Designing a Three-Helix Minibinder Against a Plant Electron Carrier, One Variant at a Time

A lysine stands out at this site because its neighbors are mostly greasy: phenylalanines, leucines, a valine and a tyrosine line the helices around it. A binder must cover that apolar surface and still give the lysine's positive charge suitable company. The target is an electron carrier protein from the rosids, a large group of flowering plants, and the sequence used may be only one domain of it. The binder is a 72-residue minibinder built from three helices. All structures and outcomes described here were computed by a structure prediction model, and no experiment has tested them.

Target sequence: MNSLSAICETIIPPLSLPLPLDGLNNKEKSAALHAFYKASGADPPLPDEVAELMVKRVEPKAISFIKTVLTLLSFRLGTLFLCGWLCCDLKWPFVHKFSEIPVEKREKILMKWSGKRHPLPLRAVFAFIKTYCLFIFFSMVRRNSLLLYVRLY

Starting binder sequence: MDPFDEFMEKILEELLEPVEDEEEKEFIRKHWRKYFEVQKKKGLKAAREVAVEFYYAQHELMRKIAERRRRQ

Co-folded model of the target and the binder:
């Protein structure tokens, strides 16, 4: 899993399915709803579409900086530099790249990046990725709804 | 408003520009703001649950928009 996919998974984590109840089966157990519960930001094609849209729409200097941050997160030392001790544990090799960190710790890192005390450039990287990730995720629901309706009519 | 929140709103408005239907734009804004609000207060997993609430409303809205286009 690459760094962008790992960030997208953290922003849009999969949900546990609700337990089925008698009398609710058909409306709440539809295949589409269950797929939506299990969906994550790491599910193809979402990370690729996020990357493509950012390259197309984001200003070139900003996209170059985003790519640099993502590249640093693909290395253990780059992750340590950007994320601090949250990328560390007692398991060999003790310092982990961003995609190898548990989702709960990734969330803590990203929430710190969104805080007012953090450097504005990393806050901006998170803002771009978060906004684009959510836009693409909900655009997939939108496209599937329109395609289904057009097919029926 | 926090300058960071203003920056995210500007990014969203740029992404919304190609969307023609004003009711659809407002639905996306409402959902986005709710997602961000819940994320700030309760974390990303709680915000992900907000998306389930809007899933059904989005399907109904898309149905309405498709019907409007068919009538034109």
């Amino acid at each position: 899993m690459n760094s962008l996919s790992a960030i997208c998974e953290t922003i849009i984590p999969p949900l546990s399915l609700p337990l089925p109840l008698d009398g609710l089966n058909n409306k709440e157990k539809s295949a589409a709803l269950h797929a939506f519960y299990k969906a994550s930001g790491a599910d193809p094609p979402l990370p690729d579409e996020v990357a493509e849209l950012m390259v197309k729409r984001v200003e070139p200097k900003a996209i170059s900086f985003i790519k640099t941050v993502l590249t640093l997160l693909s290395f253990r030392l780059g992750t340590l530099f950007l994320c601090g001790w949250l990328c560390c544990d007692l398991k060999w090799p003790f310092v982990h790249k961003f995609s190898e960190i548990p989702v709960e710790k990734r969330e803590k890192i990203l929430m710190k990046w969104s805080g007012k005390r953090h450097p504005l450039p990393l806050r901006a990287v998170f803002a771009f990725i978060k906004t684009y990730c959510l836009f693409i995720f909900f655009s997939m629901v939108r496209r599937n709804s329109l395609l289904l309706y057009v097919r029926l009519y | 408003m926090d300058p960071f929140d203003e920056f995210m709103e500007k990014i969203l408005e740029e992404l919304l520009e190609p969307v023609e239907d004003e009711e659809e734009k407002e639905f996306i804004r409402k959902h986005w703001r709710k997602y961000f609000e819940v994320q700030k207060k309760k974390g990303l997993k709680a915000a992900r649950e907000v998306a389930v609430e809007f899933y059904y409303a989005q399907h109904e809205l898309m149905r309405k928009i498709a019907e409007r286009r068919r009538r034109q």

The lysine is K130 of the target. Around it lie the target's F126, F128, Y132, L134, F137 and F138, with two further positive charges at R123 and R142. A loop containing the target's I12, P13 and L15 borders the site. In the starting design, binder helix 1 ran along the target's A124 to F135 stretch, helix 2 passed K130 and L134, and helix 3 reached from the loop toward R142. Each variant below was compared with the best design so far, and its substitutions were kept only if it became the new best.

1. The first variant combined F36N, M62E and R63K. On binder helix 2, F36 lay against the target's K130 and L134. On helix 3, M62 covered R142, S145 and L146, while R63 rested on Y149. Once these substitutions were made, the interaction with the target was predicted to be greatly strengthened, and all three were carried forward. N36 now formed a hydrogen bond with K130, E62 only grazed R142, and K63 came lightly against the target's E28. A polar side chain beside a lysine may have helped, though the three changes were not separated.

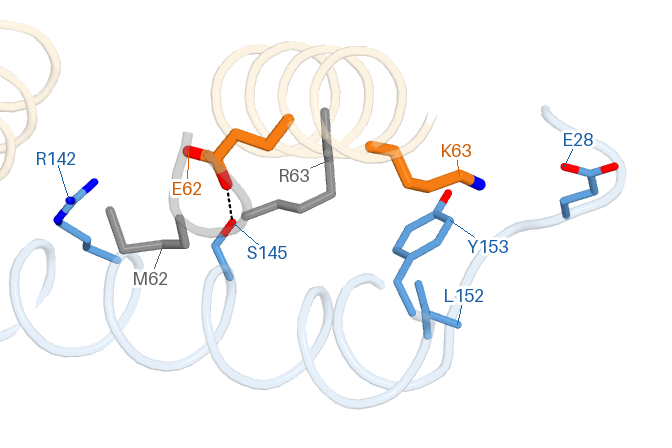
Close-up of M62E and R63K with target residues E28, R142, S145, L152 and Y153; the old side chains are gray, the new ones orange and the target blue. These views use one predicted model apiece and draw its polar contacts as dashes; only those that persist from model to model count as bonds in the text.

2. The next variant carried E24D on helix 2 and K45Q on helix 3. E24 had made slight contact with the target's S139 and R142, and K45 had done the same with P13 and L15. The variant's grip on the target was predicted to be about as tight as before, so the best design so far stood. D24 formed a salt bridge with R142, and Q45 added a light touch on E107. Aspartate keeps glutamate's negative charge, which may be why little changed overall.

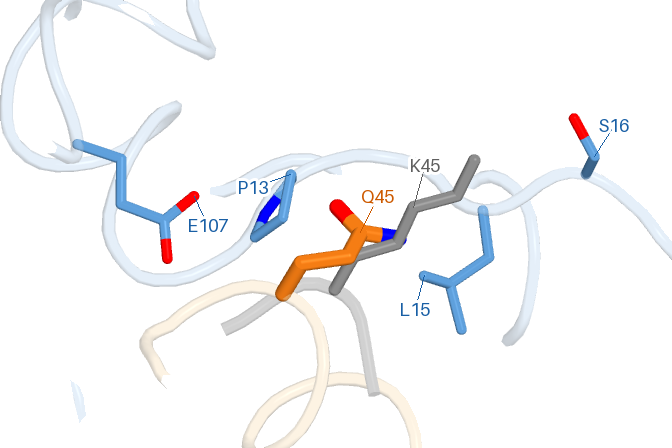
Close-up of K45Q with target residues P13, L15, S16 and E107.

3. This variant brought together F7H and M8F on helix 1 and N36L on helix 2. F7 had nestled against the target's A124, A127 and F128, M8 had covered A127 and K130, and N36 held its hydrogen bond to K130. Should these substitutions be made, recognition of the target was expected to deteriorate, and none was kept. The binder shifted in its pose. H7 met F128 and T131, F8 met A127, K130 and T131, and L36 touched K130 without a hydrogen bond. Leucine has no polar group to offer a lysine, which may account for part of the loss.

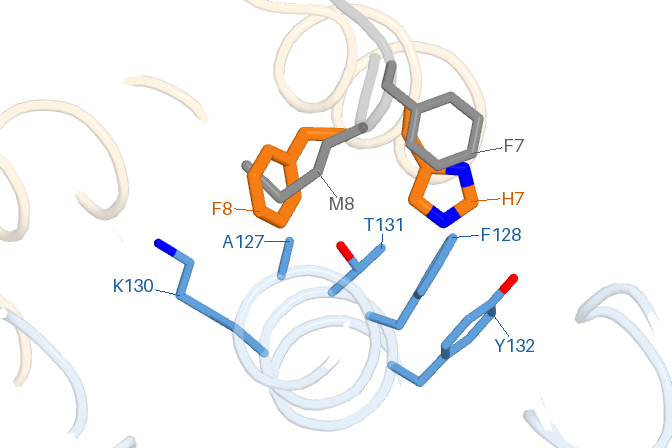
Close-up of F7H and M8F with target residues A127, F128, K130, T131 and Y132.

4. Three lysines were introduced along helix 3: E49K, E62K and R70K. E49 had leaned on the target's L15, E62 had made slight contact with R142, and R70 had no steady contact. Once these substitutions were made, the interaction with the target was predicted to be preserved much as in the best design so far, which was left unchanged. K49 still leaned on L15, while neither K62 nor K70 held a steady contact. These positions had contributed little contact to begin with, so there was probably little to lose.

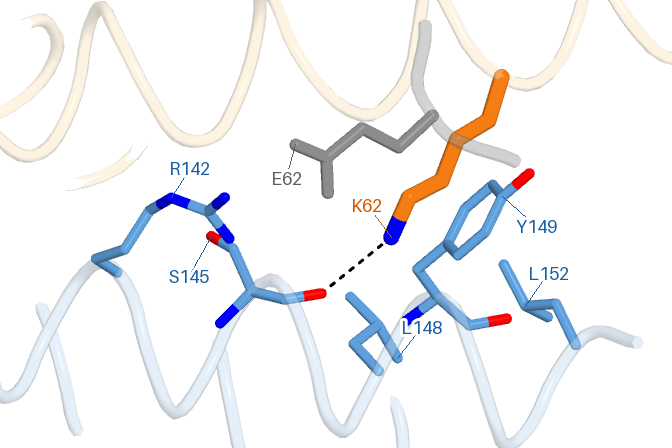
Close-up of E62K with target residues R142, S145, L148, Y149 and L152.

5. L15N on helix 1 was paired with E53D on helix 3. The binder's L15 had been buried among the target's L53, T131, Y132 and F135, whereas E53 had no steady contact. The variant's grip on the target was predicted to be looser than before, and it was set aside. N15 gained a hydrogen bond to R57 and kept Y132 and F135, but lost L53 and T131. D53 still touched nothing steadily. The likelier cause is a polar amide placed where an apolar side chain had been surrounded by largely apolar neighbors.

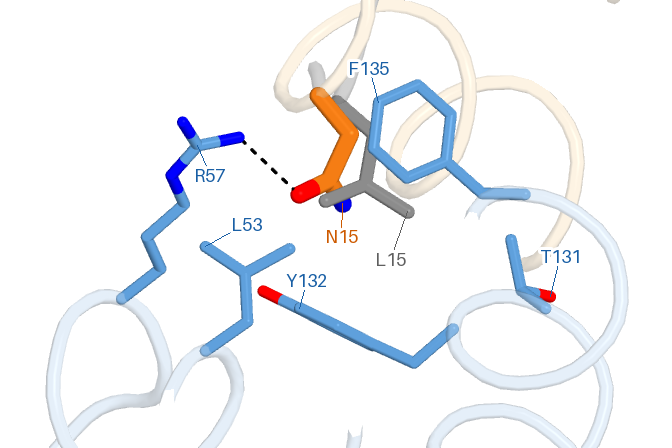
Close-up of L15N with target residues L53, R57, T131, Y132 and F135.

6. Two larger aromatic side chains arrived together: F27W on helix 2 and A51Y on helix 3. F27 had covered the target's V141 and R142, and the small A51 had only grazed F36. Should these substitutions be made, recognition of the target was expected to continue nearly unaltered, so neither was adopted. W27 kept its earlier contacts and added F138, and Y51 reached F137 and F138. The binder's I28 lost its contacts with F138 and S139, which may have offset the added surface.

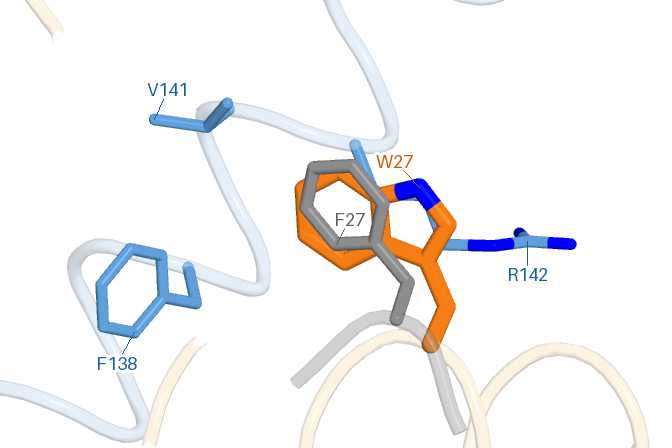
Close-up of F27W with target residues F138, V141 and R142.

7. This variant joined R48L and Y55H, both on helix 3. R48 had covered the target's I12, P13 and L15, and its side chain had hydrogen-bonded to the backbone of P13, F36 and A39. Y55 had lain against L33, F36, V141 and S145. Once these substitutions were made, the interaction with the target was predicted to be severely undermined, and both were dropped. L48 kept only I12 and L15, and H55 kept V141 and gained F138. Leucine cannot replace the arginine's hydrogen bonds, a probable part of the loss, though Y55H may share it.

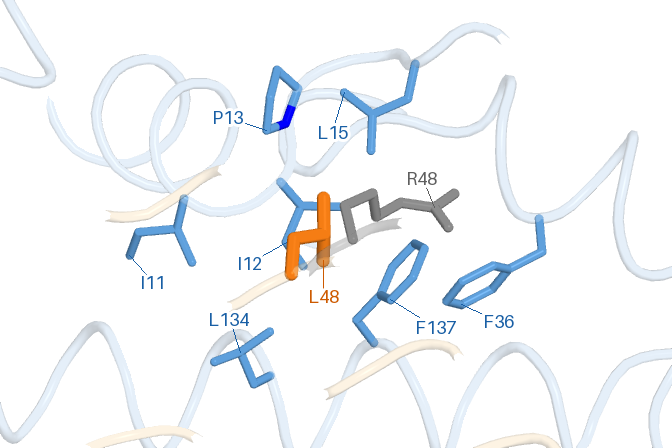
Close-up of R48L with target residues I11, I12, P13, L15, F36, L134 and F137.

8. L16F on helix 1, F27I on helix 2 and A51M on helix 3 were made together. L16 had rested on the target's F135, F27 on V141 and R142, and A51 had brushed F36. The variant's grip on the target was predicted to be neither clearly tighter nor clearly looser than before, and the best design so far remained in place. F16 added F138, and M51 reached L134, F137 and F138, but I27 lost all steady contact. The pose also shifted. Gains in apolar contact may simply have balanced the losses.

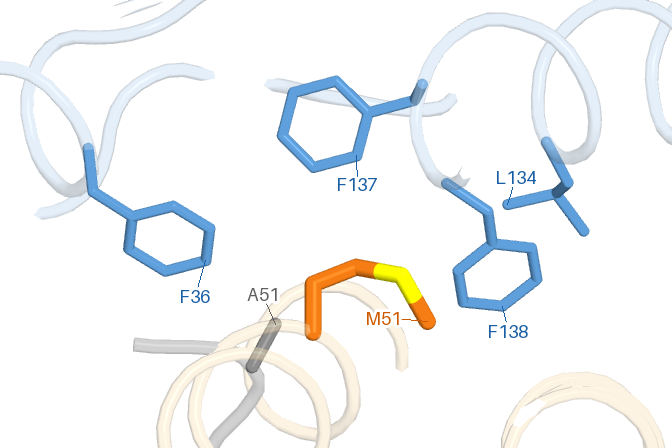
Close-up of A51M with target residues F36, L134, F137 and F138.

9. The substitutions here were I11F on helix 1, D21E in the loop after it, and E53V on helix 3. The binder's I11 had touched the target's A127, F128, T131 and Y132, D21 had formed a salt bridge with R142, and E53 had no steady contact. Should these substitutions be made, recognition of the target was expected to continue about as before, and none was carried forward. F11 lost only A127, E21 lost its salt bridge, and V53 touched nothing steadily. Both isoleucine and phenylalanine are apolar, which may explain the tolerance at position 11.

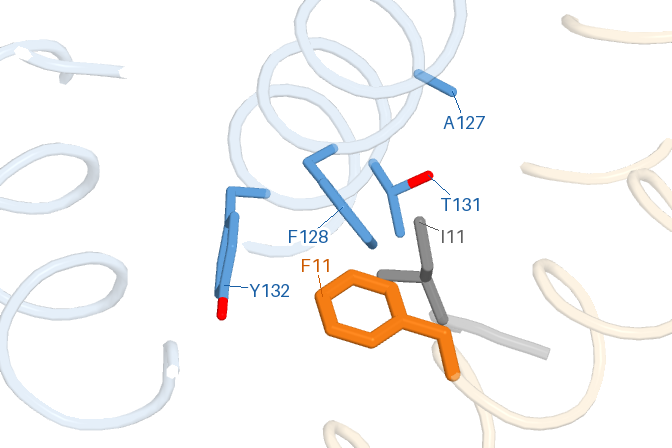
Close-up of I11F with target residues A127, F128, T131 and Y132.

10. L44F and A51L both fell on helix 3. L44 had covered the target's T10, I11 and E107, with its backbone hydrogen-bonded to E107, and A51 had only grazed F36. Once these substitutions were made, the interaction with the target was predicted to be strengthened, and both entered the new best design. F44 kept its side-chain contacts and added L110, M111 and F126. L51 reached I12, L134, F137 and F138. The pose shifted as well. Larger apolar side chains probably covered more of this greasy surface, but the variant does not show which one mattered more.

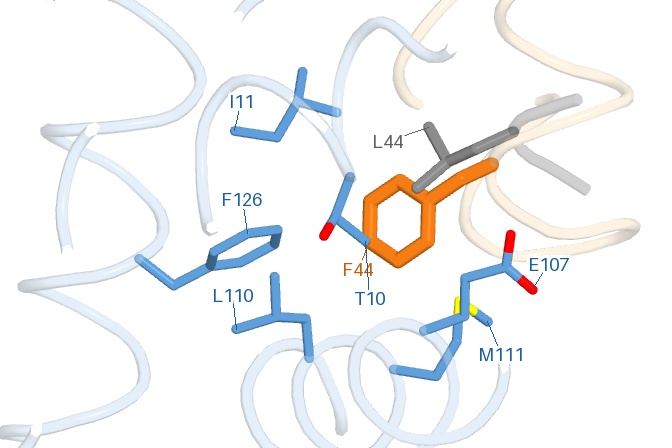
Close-up of L44F with target residues T10, I11, E107, L110, M111 and F126.

11. D2E, near the binder's start, was combined with E62R on helix 3. D2 had lightly touched the target's K116 and R123, and E62 had grazed R142. The variant's grip on the target was predicted to be about as tight as before, and the substitutions were not kept. E2 lay against K116 and formed a salt bridge with R123, while the side chain of R62 hydrogen-bonded to the backbone of R142. The contacts do not explain why these additions brought no clear gain.

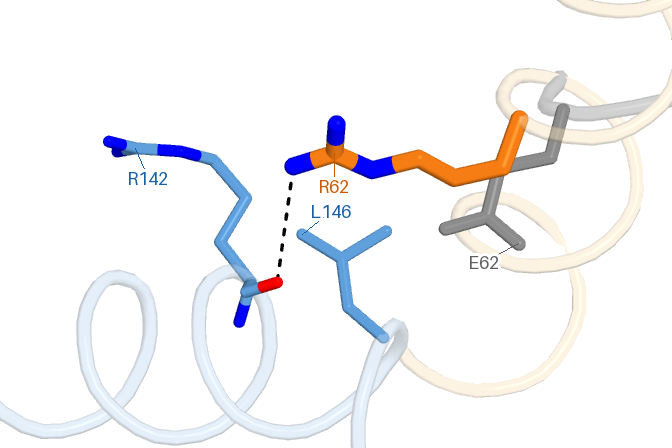
Close-up of E62R with target residues R142 and L146.

12. This variant held I11M on helix 1 with E49I and Y56S on helix 3. The binder's I11 had covered the target's A127, F128, T131 and Y132, E49 had brushed L15, and Y56 had made slight contact with L33 and Y37. Should these substitutions be made, recognition of the target was expected to stay roughly the same, so the best design so far was retained. M11 kept all four contacts, I49 still brushed L15, and S56 lost steady contact. Methionine is also apolar, consistent with the little change seen.

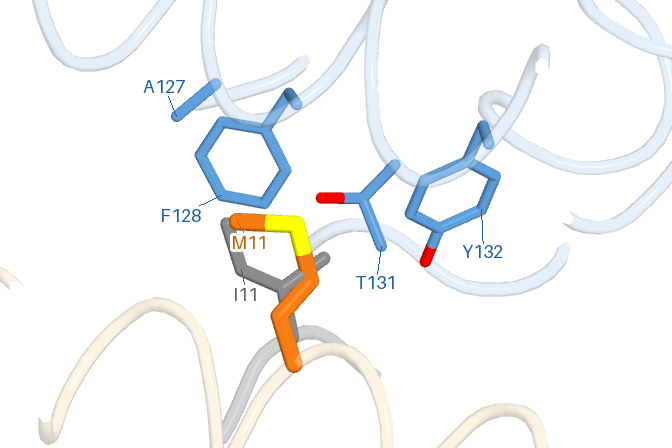
Close-up of I11M with target residues A127, F128, T131 and Y132.

13. F7Y on helix 1, V19L in the following loop and F44Y on helix 3 were tried together. F7 had met the target's A124 and F128, V19 had no steady contact, and F44 had covered T10, I11, E107, L110, M111 and F126. Once these substitutions were made, the interaction with the target was predicted to be undermined, and they were discarded. Y7 kept only F128, L19 remained without contact, and Y44 lost F126. Adding a polar hydroxyl to phenylalanines in a mostly apolar setting may have been costly.

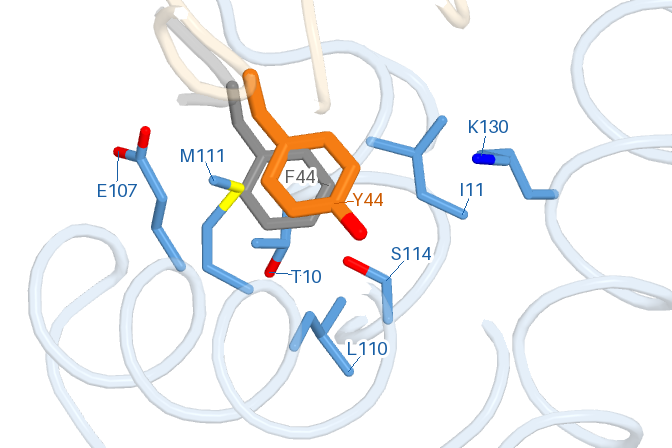
Close-up of F44Y with target residues T10, I11, E107, L110, M111, S114 and K130.

14. Two changes near the far end of helix 3 followed, H59P and E62M. H59 had no steady contact, and E62 had only grazed the target's R142. The variant's grip on the target was predicted to be tighter than before, and both substitutions were carried forward. P59 came lightly against S145, and M62 settled against R142 and L146. Methionine's apolar side chain may suit L146 better than glutamate did. Yet M62 was also the original residue, replaced in the first improved variant, so its value alone remains uncertain.

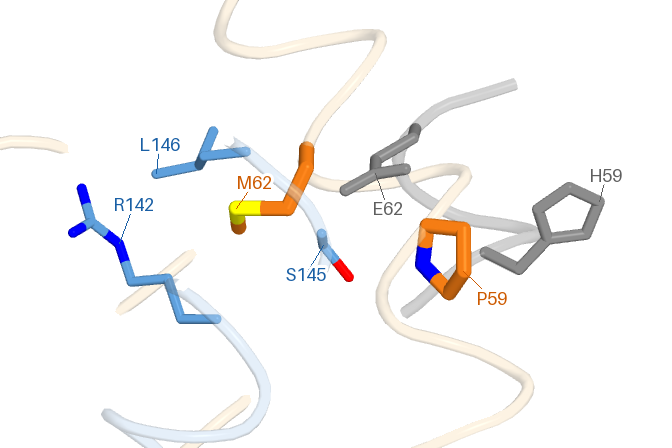
Close-up of E62M and H59P with target residues R142, S145 and L146.

15. F44Y returned, this time with L51M, also on helix 3. F44 had covered the target's T10, I11, E107, L110, M111 and F126, and L51 had covered I12, L134, F137 and F138. Should these substitutions be made, recognition of the target was expected to deteriorate, and neither was adopted. Y44 lost M111 and F126, and M51 lost I12 and L134. As in the earlier F44Y variant, the added hydroxyl may fit poorly here, although L51M could also have contributed.

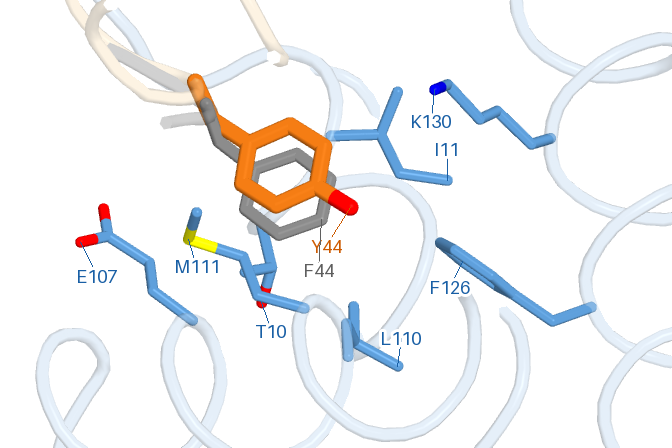
Close-up of F44Y with target residues T10, I11, E107, L110, M111, F126 and K130.

16. M8R on helix 1 was joined by E24P on helix 2. M8 had rested on the target's A127, and E24 had formed a salt bridge with R142. Once these substitutions were made, the interaction with the target was predicted to be severely undermined, and both were rejected. R8 touched T131 but sat close to K130, while P24 had no steady contact. Repulsion between the two positive charges is a plausible contributor, alongside the lost salt bridge.

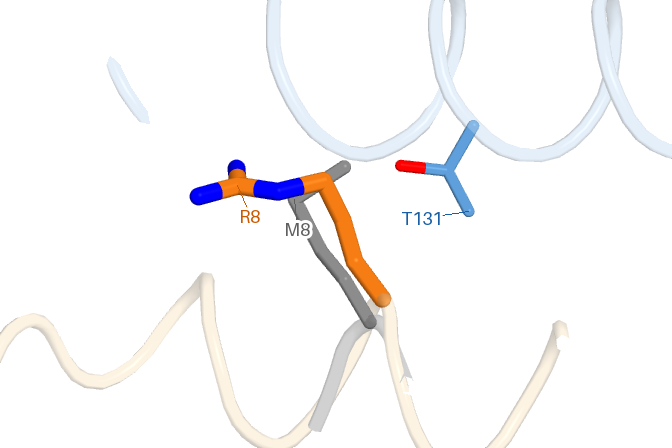
Close-up of M8R with target residue T131.

17. This variant paired N36E on helix 2 with F54L on helix 3. N36 had hydrogen-bonded to the target's K130, and F54 had lain against F138 and V141. The variant's grip on the target was predicted to be looser than before, so the best design so far was unchanged. E36 formed a salt bridge with K130, and L54 kept its contacts and added F137. These contacts do not explain the loss.

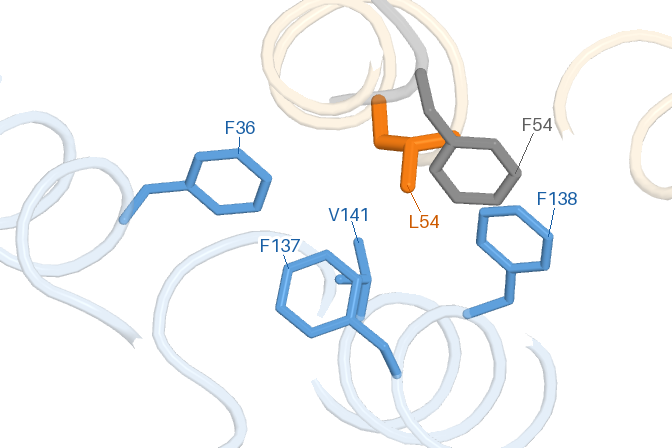
Close-up of F54L with target residues F36, F137, F138 and V141.

18. F4L and E14D on helix 1 were combined with L51H on helix 3. F4 had covered the target's L120, R123, A124 and A127, the backbone of E14 had hydrogen-bonded to R57, and L51 had covered I12, L134, F137 and F138. Should these substitutions be made, recognition of the target was expected to deteriorate sharply, and all three were dropped. L4 kept R123 and gained S114, D14 kept its backbone hydrogen bond, and H51 lost L134. Leucine's smaller size may have left less of the surface covered at position 4, but the changes were not isolated.

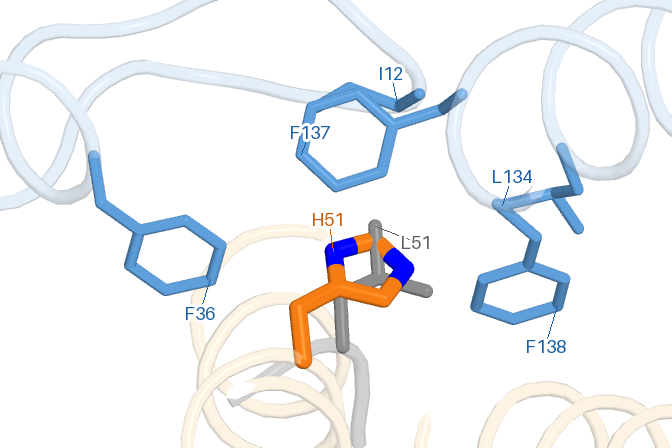
Close-up of L51H with target residues I12, F36, L134, F137 and F138.

19. Y35L on helix 2 and Y55F on helix 3 each removed a tyrosine. The side chain of Y35 had hydrogen-bonded to the backbone of the target's I11 and lain against I11, K130 and L134, while Y55 had covered L33 and F36. Once these substitutions were made, the interaction with the target was predicted to be severely undermined, and neither was kept. L35 retained only L134, whereas F55 kept both earlier contacts. The loss of Y35's hydrogen bond is therefore the likelier cause.

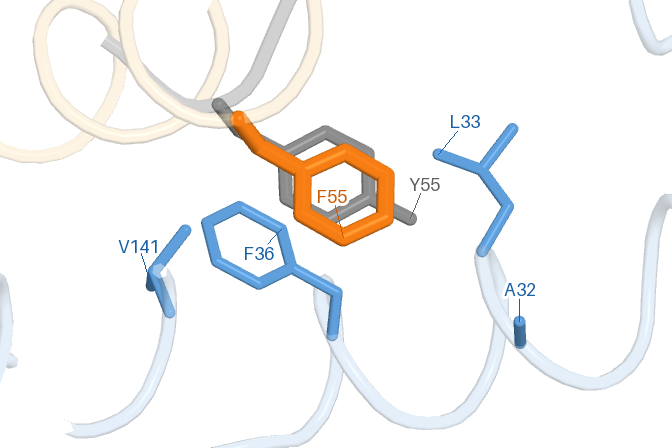
Close-up of Y55F with target residues A32, L33, F36 and V141.

The overall best was the variant with H59P and E62M, built on the earlier gains. It differed from the starting design by F36N, L44F, A51L, H59P and R63K, and its predicted interaction was far stronger.

Final binder sequence: MDPFDEFMEKILEELLEPVEDEEEKEFIRKHWRKYNEVQKKKGFKAAREVLVEFYYAQPELMKKIAERRRRQ

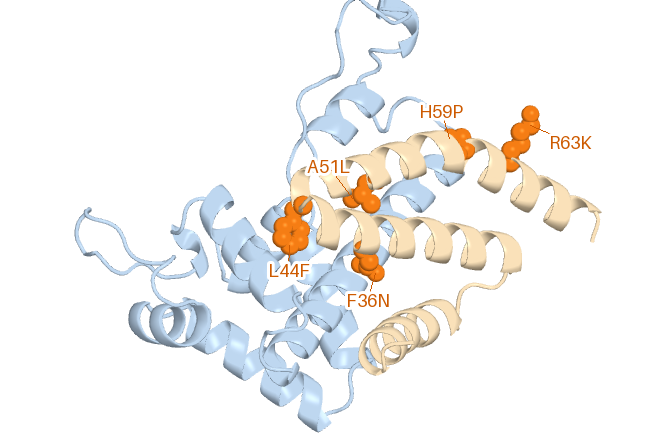
The whole final complex, with the target in pale blue, the binder in pale orange and the side chains that differ from the start as orange spheres.

What the predictions favor for this target is a broad apolar face with a few well-placed polar groups. On helix 1, F4, F7, M8, I11 and L15 carried much of the contact. Position 11 accepted isoleucine, phenylalanine or methionine, while variants with polar replacements at 7 or 15, or a positive charge at 8, fared worse. On helix 3, phenylalanine at 44 and leucine at 51 arrived together in an improved design. Both variants with tyrosine at 44 lost ground, each alongside other changes.

The polar positions called for more precision. Y35 and R48 reached the target's backbone with their side chains, and variants that put leucine at either fared far worse. Beside K130, asparagine at 36 belonged to the best design, while variants with leucine or glutamate there did worse, so a salt bridge alone was no guarantee of a gain. Position 62 was more forgiving, and its best residue is unsettled. The predictions advise against adding positive charge near K130, placing polar groups in the greasy core, or giving up the hydrogen bonds that anchor helices 2 and 3.